Interviewer: How does a binder grip a surface where greasy side chains lie among acidic ones and exposed backbone? That is the problem at this site on a histidine phosphatase family protein from Roseibacillus. Our binder is a nanobody, and both chains are numbered sequentially, with no antibody scheme.

The target is: MELFLVRHGKAEDIAPDRTDAGRRLTSKGWKQARAVGRLLVELGHSPDLVLSSPRERARETAAGILHAAALPEQPVVQEWLDFHLHPETVMAELAALPAELERVVLVGHEPSFSALVNWLLGAEAGYCEMKKAALAHFQLAPPSRQGALLKMLVPPRVLIG

The starting nanobody is: QVQLQESGGGLVQAGGSLRLSCAASEHWDIIRYMGWFRQAPGKEREFVAAIRQVDDSTYYADSVKGRFTISRDNAKRTQYLQMSSLKPEDTAVYYCAANFLRRRDPNSANGLYWGQGTQVTVSS

Folding the sequences together gives this model.
């Protein structure tokens, strides 16, 4: 499995409905999401599946990735990608996916995504930074901590300055 | 693993109707295509119908076009095959199938997940 972890793009501080869950991407956040999608296609990693946390900013980031990759489907929302993410749960959910889904994108949040990256590397906290719209790529053979190989970590300024 | 459960098969008179159902145990939201194949005794498994999840586009074998209708109900996580004007030649085991990849050709049998099948018998 090729696993891609994407922190949601830059979001507005206040949602129209005044909830955290309703906070939307800024115009920069949308540019970041589309740049991630273009990078995946250019690298030959057009996504088979894009999963998102239920937060609006994560769903919009996932939608921007899909649109830039010229993929017609909508993001699939997964509650286990929301706040308080557990790395063992993530691996169990990925292992339960149909095996032919080779390129899987997860859109989520900090600090849980840097914690997940450190956990996959066998490291403690504080060895990884994931800025908004940052992309981490792991090869998982199989979907497990023991099978994980870090392929790249790309900060958003490499994509759009 | 996804499990597909068919129901609604049985014995029916020629000219009659049946509705087959297929429920998915998991992964409903990530299925790209659902459909039906059938296998008569001594014959190869053949395509019957498919529905594409993204836009509900439907596809039919020429032998069933105009008589069978495929649909789905997202709330029930179930796919349906409405069979009308049944003929003795429609007698077969009907298999529900699911696919999780994007395809140009929805009638291909390759890489599908299969149900156990349900018998449809059309008497003259």
């Amino acid at each position: 499995m090729e696993l891609f972890l994407v922190r949601h793009g830059k979001a507005e501080d206040i949602a129209p409905d005044r909830t955290d869950a309703g906070r939307r991407l800024t115009s920069k956040g949308w540019k970041q999401a589309r740049a991630v999608g273009r990078l995946l296609v250019e690298l030959g990693h057009s996504p088979d599946l894009v999963l998102s946390s239920p937060r609006e900013r994560a769903r919009e980031t996932a939608a921007g990735i899909l649109h830039a990759a010229a993929l017609p489907e909508q993001p699939v929302v997964q509650e286990w990608l929301d706040f308080h993410l557990h790395p063992e749960t993530v691996m169990a959910e990925l292992a339960a996916l149909p095996a032919e889904l080779e390129r899987v994108v997860l859109v989520g949040h900090e600090p849980s995504f840097s914690a997940l990256v450190n956990w996959l590397l066998g490291a403690e906290a504080g060895y990884c930074e994931m800025k908004k719209a940052a992309l981490a790529h792991f090869q998982l053979a199989p979907p497990s901590r023991q099978g994980a190989l870090l392929k790249m970590l790309v900060p958003p300024r490499v994509l759009i300055g | 693993q996804v499990q597909l459960q068919e129901s609604g098969g049985g014995l029916v008179q020629a000219g009659g109707s049946l509705r087959l159902s297929c429920a998915a145990s998991e992964h409903w939201d990530i299925i790209r295509y659902m459909g039906w194949f059938r296998q008569a005794p001594g014959k190869e498994r053949e395509f019957v119908a498919a529905i594409r999840q993204v836009d509900d586009s439907t596809y039919y074998a020429d032998s069933v076009k105009g008589r069978f209708t495929i649909s789905r109900d997202n709330a029930k996580r179930t796919q349906y095959l409405q069979m009308s004007s049944l003929k003795p030649e429609d007698t077969a085991v009907y298999y529900c199938a699911a696919n999780f990849l994007r395809r140009r050709d929805p009638n291909s049998a390759n890489g599908l997940y299969w149900g156990q099948g349900t018998q449809v018998t059309v008497s003259s």

Designer: Nonpolar patches generally want a close fit, while charges and backbone want polar partners. Here the nanobody's CDR1 lies against the target's Leu49, Val76 and Pro98, CDR2 meets Pro72 and Glu73, and CDR3 spans from Pro47 to Glu100. Every structure, and every verdict on binding, is computed rather than measured.

Interviewer: The first round is R103S, in CDR3. Which binds more strongly, the variant or the starting design?

Designer: The variant is predicted to, and it becomes the current lead. Neither arginine nor serine makes a lasting target contact here, but the neighbouring Arg102 gains a hydrogen bond to the backbone of the target's Asp48. Removing a bulky positive neighbour may help it settle.

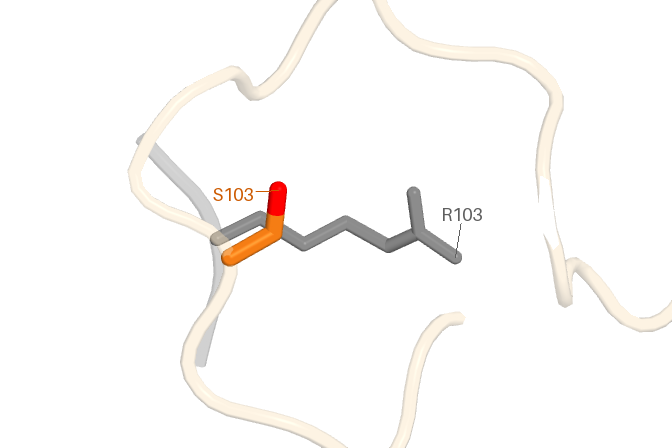
R103S is shown with the old side chain gray and the new one orange; target residues, blue in these close-ups, are too distant to appear. Each close-up shows one of several predicted models, with close polar atoms joined by dashes; the text goes by what most predictions agree on, which may be fewer bonds.

Interviewer: Does V54S, in CDR2, outperform the current lead?

Designer: No, they perform alike in the prediction, so the lead stays. Valine rests against the target's Pro72 and Glu73, serine against Pro72 alone. Elsewhere, the binder's Arg104 gains a salt bridge to the target's Glu100, while Arg102 stops packing against Asp48. These shifts may offset each other or simply matter little.

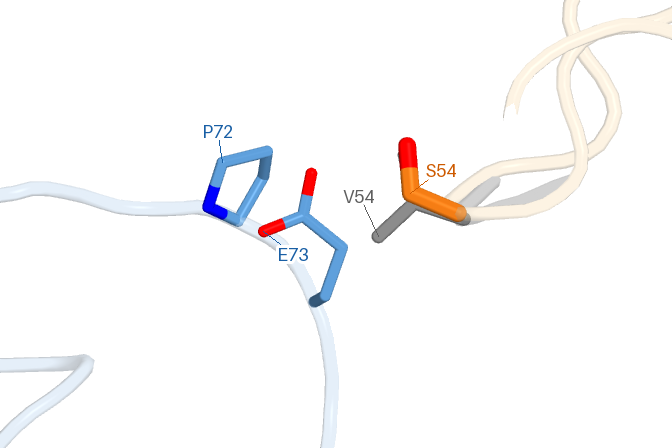
V54S is shown beside the target's Pro72 and Glu73.

Interviewer: What does Y113K, in CDR3, do to affinity?

Designer: It leaves predicted affinity about unchanged, and we keep the tyrosine. Tyr113 lies against the target's Pro98 and Glu100 and hydrogen-bonds to the glutamate. Lysine replaces all that with a salt bridge to Glu100, so charge pairing seems to make up for the lost contacts.

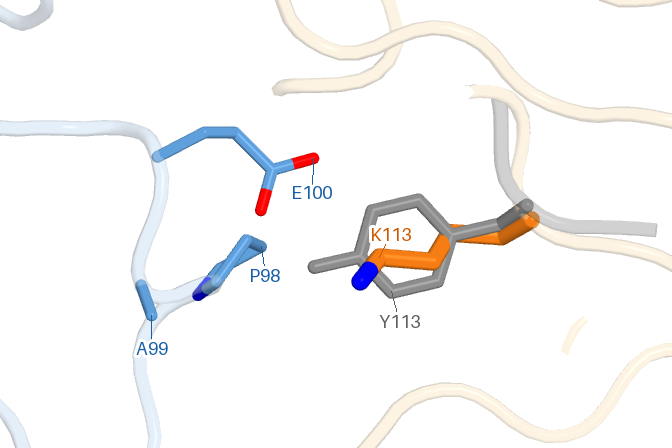
Y113K is shown with the target's Pro98, Ala99 and Glu100.

Interviewer: Does I30V, in CDR1, improve binding?

Designer: No, predicted binding declines sharply. Ile30 nestles among the target's Leu49, Val76 and Pro98, and with valine the nanobody has no reliable placement. Valine is only one carbon smaller, which suggests that this hydrophobic patch needs to be filled closely.

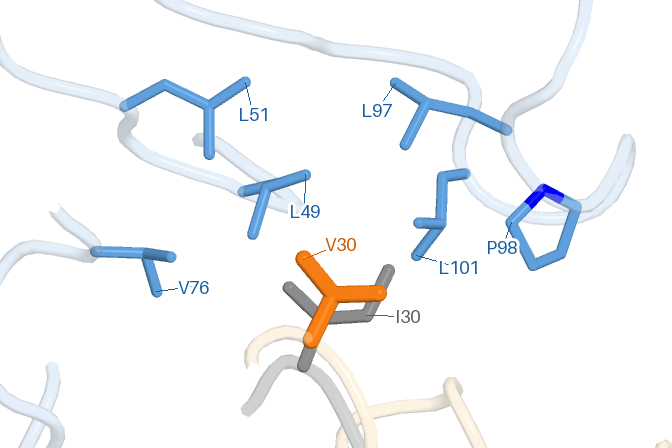
I30V is shown among the target's Leu49, Val76, Pro98 and nearby residues.

Interviewer: How does R32V, also in CDR1, rank against the current lead?

Designer: The lead is predicted to bind far more strongly. Arg32 hydrogen-bonds to the backbone of the target's Asp48, and both packs against and forms a salt bridge with Glu73. The valine variant finds no convincing binding mode, plausibly because a short hydrocarbon can neither reach that backbone nor donate a hydrogen bond.

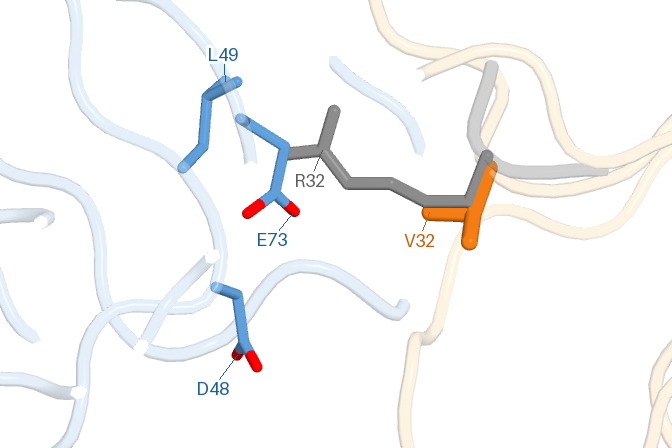
R32V is shown with the target's Asp48, Leu49 and Glu73.

Interviewer: Does V54A do better than the lead?

Designer: No, their computed binding is similar, and the lead stands. Alanine touches the target's Pro72 and Glu73 just as valine does, so valine's extra methyl groups apparently add little.

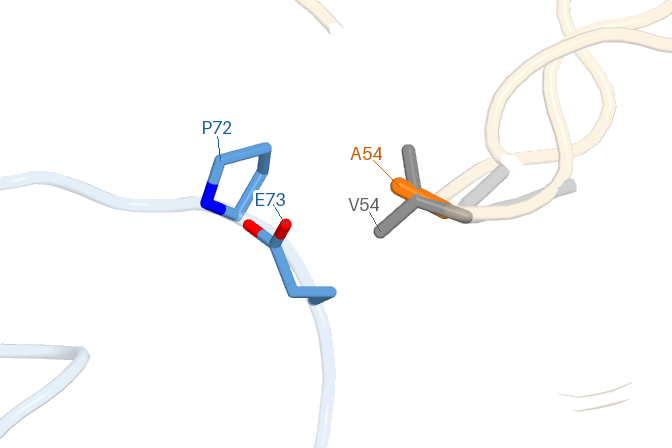
V54A is shown next to the target's Pro72 and Glu73.

Interviewer: What effect does H27I, in CDR1, have on affinity?

Designer: It lowers predicted affinity greatly. His27 hydrogen-bonds to the backbone of the target's Ala96 while lying against Leu97 and Pro98. With isoleucine, the complex cannot be modelled with confidence. Hydrophobic bulk seems a poor replacement for a flat ring that can both pack and hydrogen-bond.

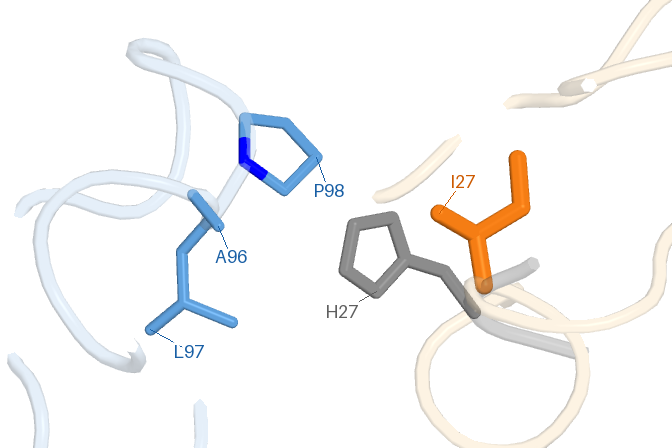
H27I is shown with the target's Ala96, Leu97 and Pro98.

Interviewer: Is binding improved by H27I+I30F+V54N+R102M?

Designer: No, it is expected to fall steeply, and no dependable pose emerges. H27I is damaging enough alone, so we learn little about the others. Phenylalanine might crowd the patch Ile30 fills, asparagine changes the contact with the target's Pro72 and Glu73, and methionine cannot reproduce Arg102's salt bridge to Glu73.

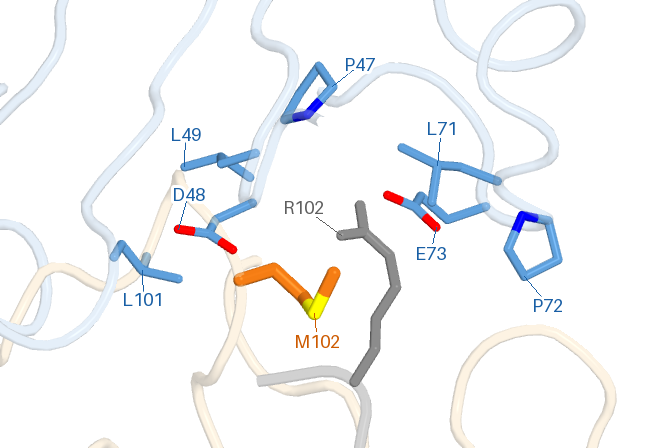
R102M, with the variant laid onto the earlier pose, is shown near the target's Pro47, Asp48, Leu71 and Glu73.

Interviewer: Which is stronger, R102I on its own or the current lead?

Designer: The lead, by a wide predicted margin. Arg102 hydrogen-bonds to the backbone of the target's Pro47 and Asp48, packs against Asp48 and Leu71, and pairs with Glu73. Isoleucine merely rests against Glu73. This spot appears to need arginine's reach and its charged, hydrogen-bonding tip.

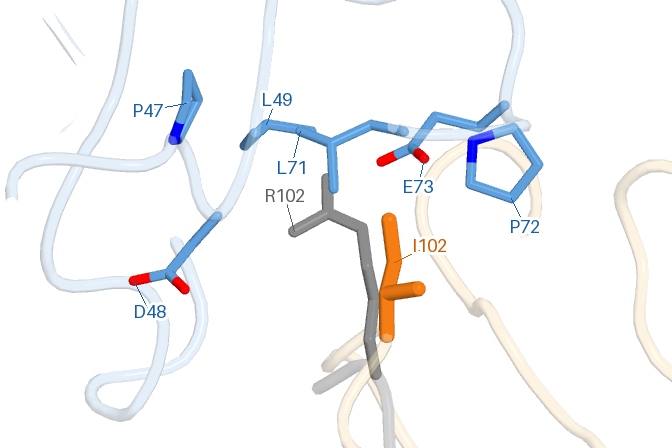
R102I is shown with the target's Pro47, Asp48, Leu71 and Glu73.

Interviewer: Does Y113F outperform the lead?

Designer: No, it underperforms in the prediction. Phenylalanine still meets the target's Pro98, but without the hydroxyl it loses both the hydrogen bond and the packing with Glu100. Since lysine holds its own here, a polar partner for that glutamate probably matters more than the ring.

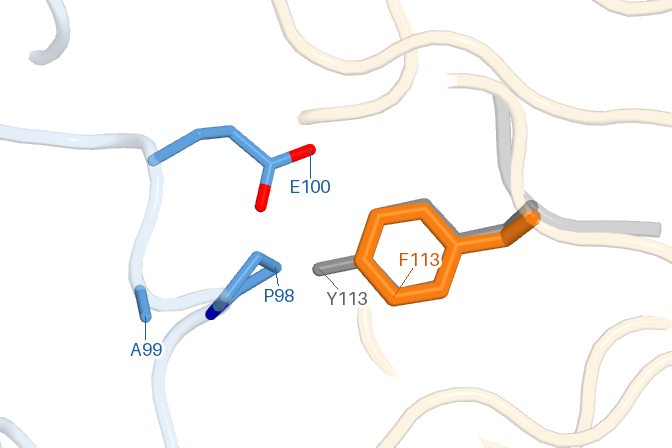
Y113F is shown beside the target's Pro98, Ala99 and Glu100.

Interviewer: What does H27E+D29N+R32N+F100Q do to affinity?

Designer: It lowers it heavily in the model, leaving the nanobody's position uncertain. The binder gives up His27's ring, Arg32's reach and charge, and Phe100, which packs against the target's Pro98, Glu100 and Leu101. Asp29 only grazes the target's Val76. Several losses could contribute, and this round cannot separate them.

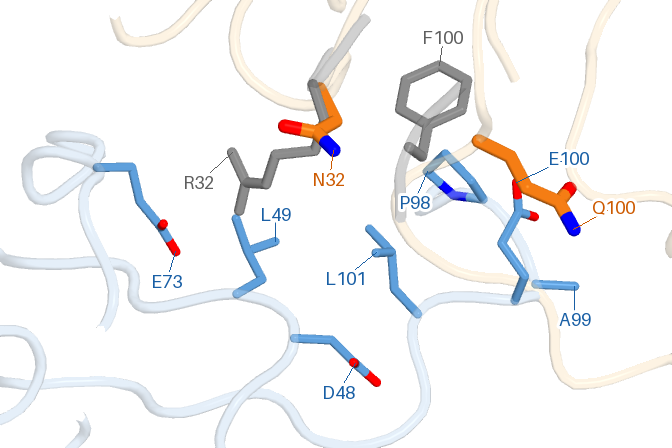
R32N and F100Q, laid onto the earlier pose, are shown with the target's Asp48, Glu73, Pro98, Glu100 and Leu101.

Interviewer: Does R32K+V54S+N99S+N110D improve on the current lead?

Designer: Yes, predicted binding improves, and all four substitutions join R103S in the new lead. Lys32 keeps the hydrogen bond to the target's Asp48 backbone and the packing on Glu73, though not the salt bridge. Ser54 touches Pro72 and Glu73. The binder's positions 99 and 110, in CDR3, make no persistent contact before or after, and its Arg102 loses its hold on Asp48. The contacts don't explain the gain, and no single substitution can claim it.

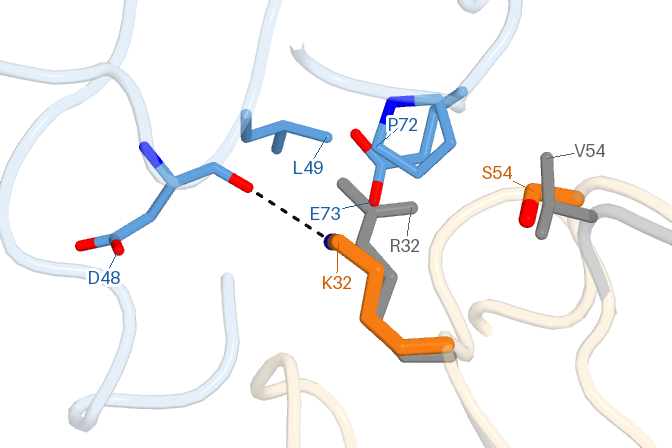
R32K and V54S are shown with the target's Asp48, Leu49, Pro72 and Glu73.

Interviewer: How does D29G+I30V+K32D+L101I compare with that lead?

Designer: The lead is predicted to be far stronger, and the variant has no trustworthy pose. I30V is already costly alone, and K32D brings a negative charge toward the target's Asp48 and Glu73, which probably repel it. Any effect of changing the binder's Asp29, or its Leu101 against the target's Glu100, is masked.

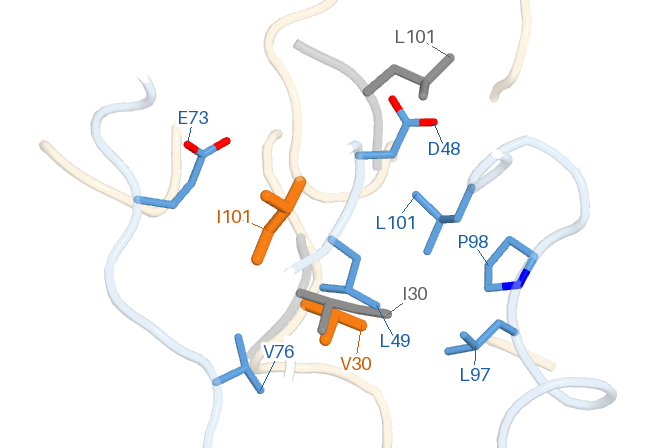
I30V and L101I are shown with the target's Asp48, Leu49, Val76 and Pro98.

Interviewer: Does D29S+I30L+R102N+Y113I outperform the lead?

Designer: No, its computed binding is much weaker. Ser29 brushes the target's Val76 as aspartate does, and Leu30 meets the same residues as isoleucine. Asn102 hydrogen-bonds to Glu73 but loses the salt bridge and the contacts with Pro47 and Leu71, while Ile113 hardly reaches Glu100. The binder's Leu101 picks up the target's Asp48, and His27 lets go of Leu97. Earlier rounds make the binder's positions 102 and 113 likely contributors, though leucine isn't cleared.

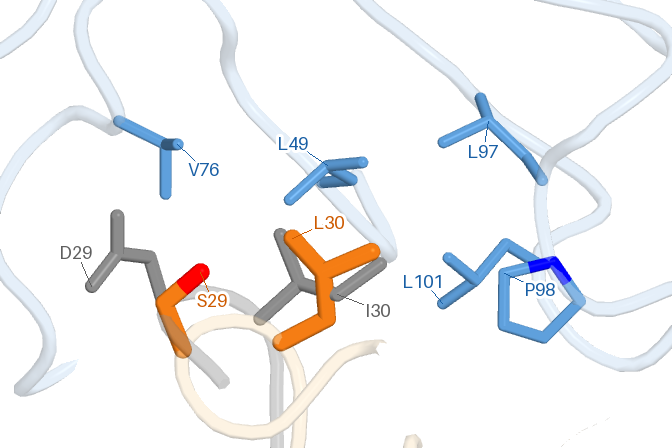
I30L and D29S are shown near the target's Leu49, Val76 and Pro98.

Interviewer: What happens to affinity with H27Y+I30S+K32D+S54W?

Designer: Predicted affinity drops a long way, with no settled binding mode. Tyrosine may be too long to repeat His27's bond to the target's Ala96, serine offers little to the hydrophobic patch, aspartate faces acids, and tryptophan adds bulk beside Pro72. Each is a possible cause, but none is isolated.

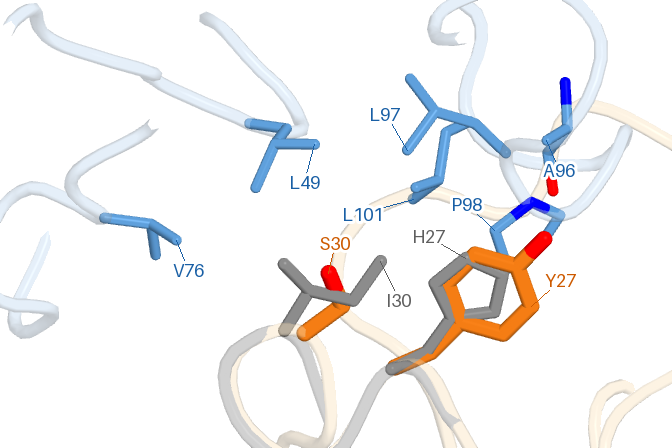
I30S and H27Y, laid onto the earlier pose, are shown with the target's Leu49, Val76, Ala96 and Pro98.

Interviewer: Is binding any better with R104T, in CDR3?

Designer: Yes, it improves in the prediction, and this variant becomes the current lead. Neither the lead's arginine nor the threonine holds a steady contact with the target, so contacts give no explanation. An indirect effect on the loop's shape or charge is possible.

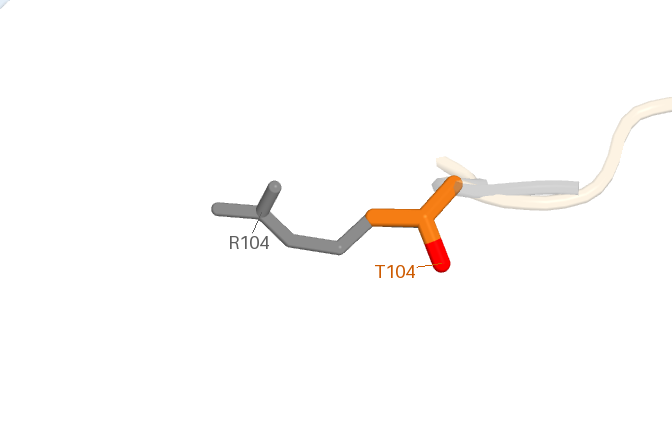
R104T is shown with no target residue near enough to be drawn.

Interviewer: Which ranks higher, D29N+I30K+F100M+L101I or the current lead?

Designer: The lead is expected to bind far more strongly, and the variant cannot be placed reliably. Lysine would put a charge among the target's Leu49, Val76 and Pro98, and methionine replaces the ring lying on its Pro98 and Leu101. Both could hurt, but their effects are entangled with those of the milder D29N and L101I.

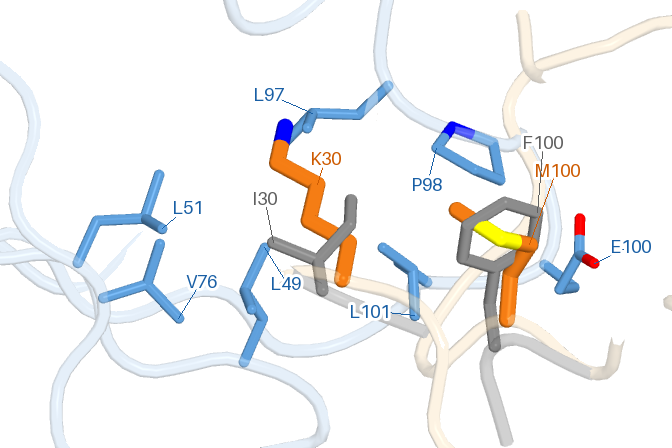
I30K and F100M, laid onto the earlier pose, are shown with the target's Leu49, Val76, Pro98 and Leu101.

Interviewer: Does D29Y+F100E+L101F+Y113F beat the lead?

Designer: No, it falls far short in the prediction, without a credible pose. Y113F removes the hydrogen bond to the target's Glu100, which is costly by itself. F100E puts an acid on a nonpolar surface near that same glutamate, and the binder's positions 29 and 101 gain bulky rings. How the loss divides is unknown.

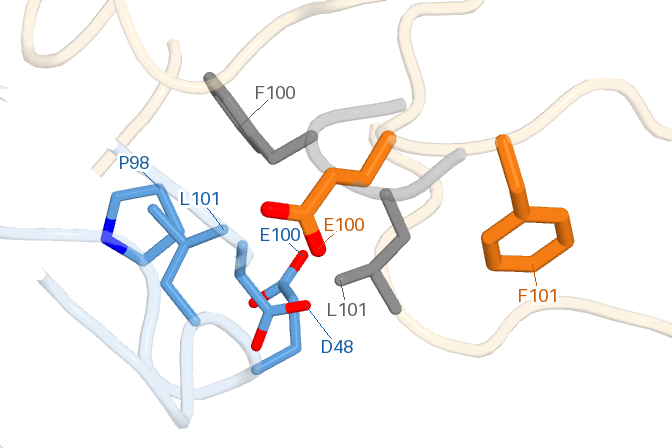
F100E and L101F, laid onto the earlier pose, are shown with the target's Asp48, Pro98, Glu100 and Leu101.

Interviewer: Which design comes out best overall?

Designer: The one carrying R32K+V54S+N99S+R103S+R104T+N110D. It is predicted to bind far better than the start, with a confidently modelled interface.

Its sequence is: QVQLQESGGGLVQAGGSLRLSCAASEHWDIIKYMGWFRQAPGKEREFVAAIRQSDDSTYYADSVKGRFTISRDNAKRTQYLQMSSLKPEDTAVYYCAASFLRSTDPNSADGLYWGQGTQVTVSS

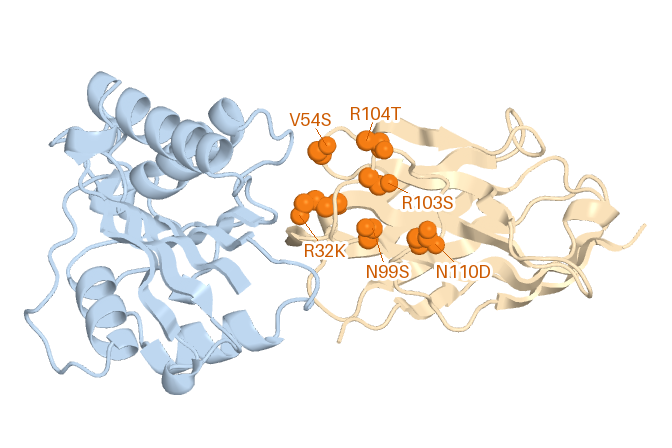
The final complex is shown with the target pale blue, the binder pale orange and the side chains that differ from the start as orange spheres.

Interviewer: So what does this target want from a binder?

Designer: The predictions favor keeping the core contacts. In CDR1, that means His27 for the target's Ala96 backbone, Ile30 to fill the patch at Leu49, Val76 and Pro98, and a long hydrogen-bond donor, arginine or lysine, at position 32 for the Asp48 backbone. In CDR3, they favor Arg102 reaching the target's Pro47 and Glu73, and a polar partner for its Glu100 at position 113, either tyrosine or lysine. The binder's Phe100 and Leu101 also pack against the target, though neither is changed alone.

The binder's position 54 accepts valine, alanine or serine, and predicted gains come from replacing its Arg103 and Arg104, which lack steady contacts, with small polar residues. The predictions argue against shrinking Ile30, putting branched hydrocarbons at binder positions 27, 32 or 102, and leaving the target's Glu100 without a polar partner. Acids facing its acidic residues also look unpromising, though that evidence comes only from combined substitutions.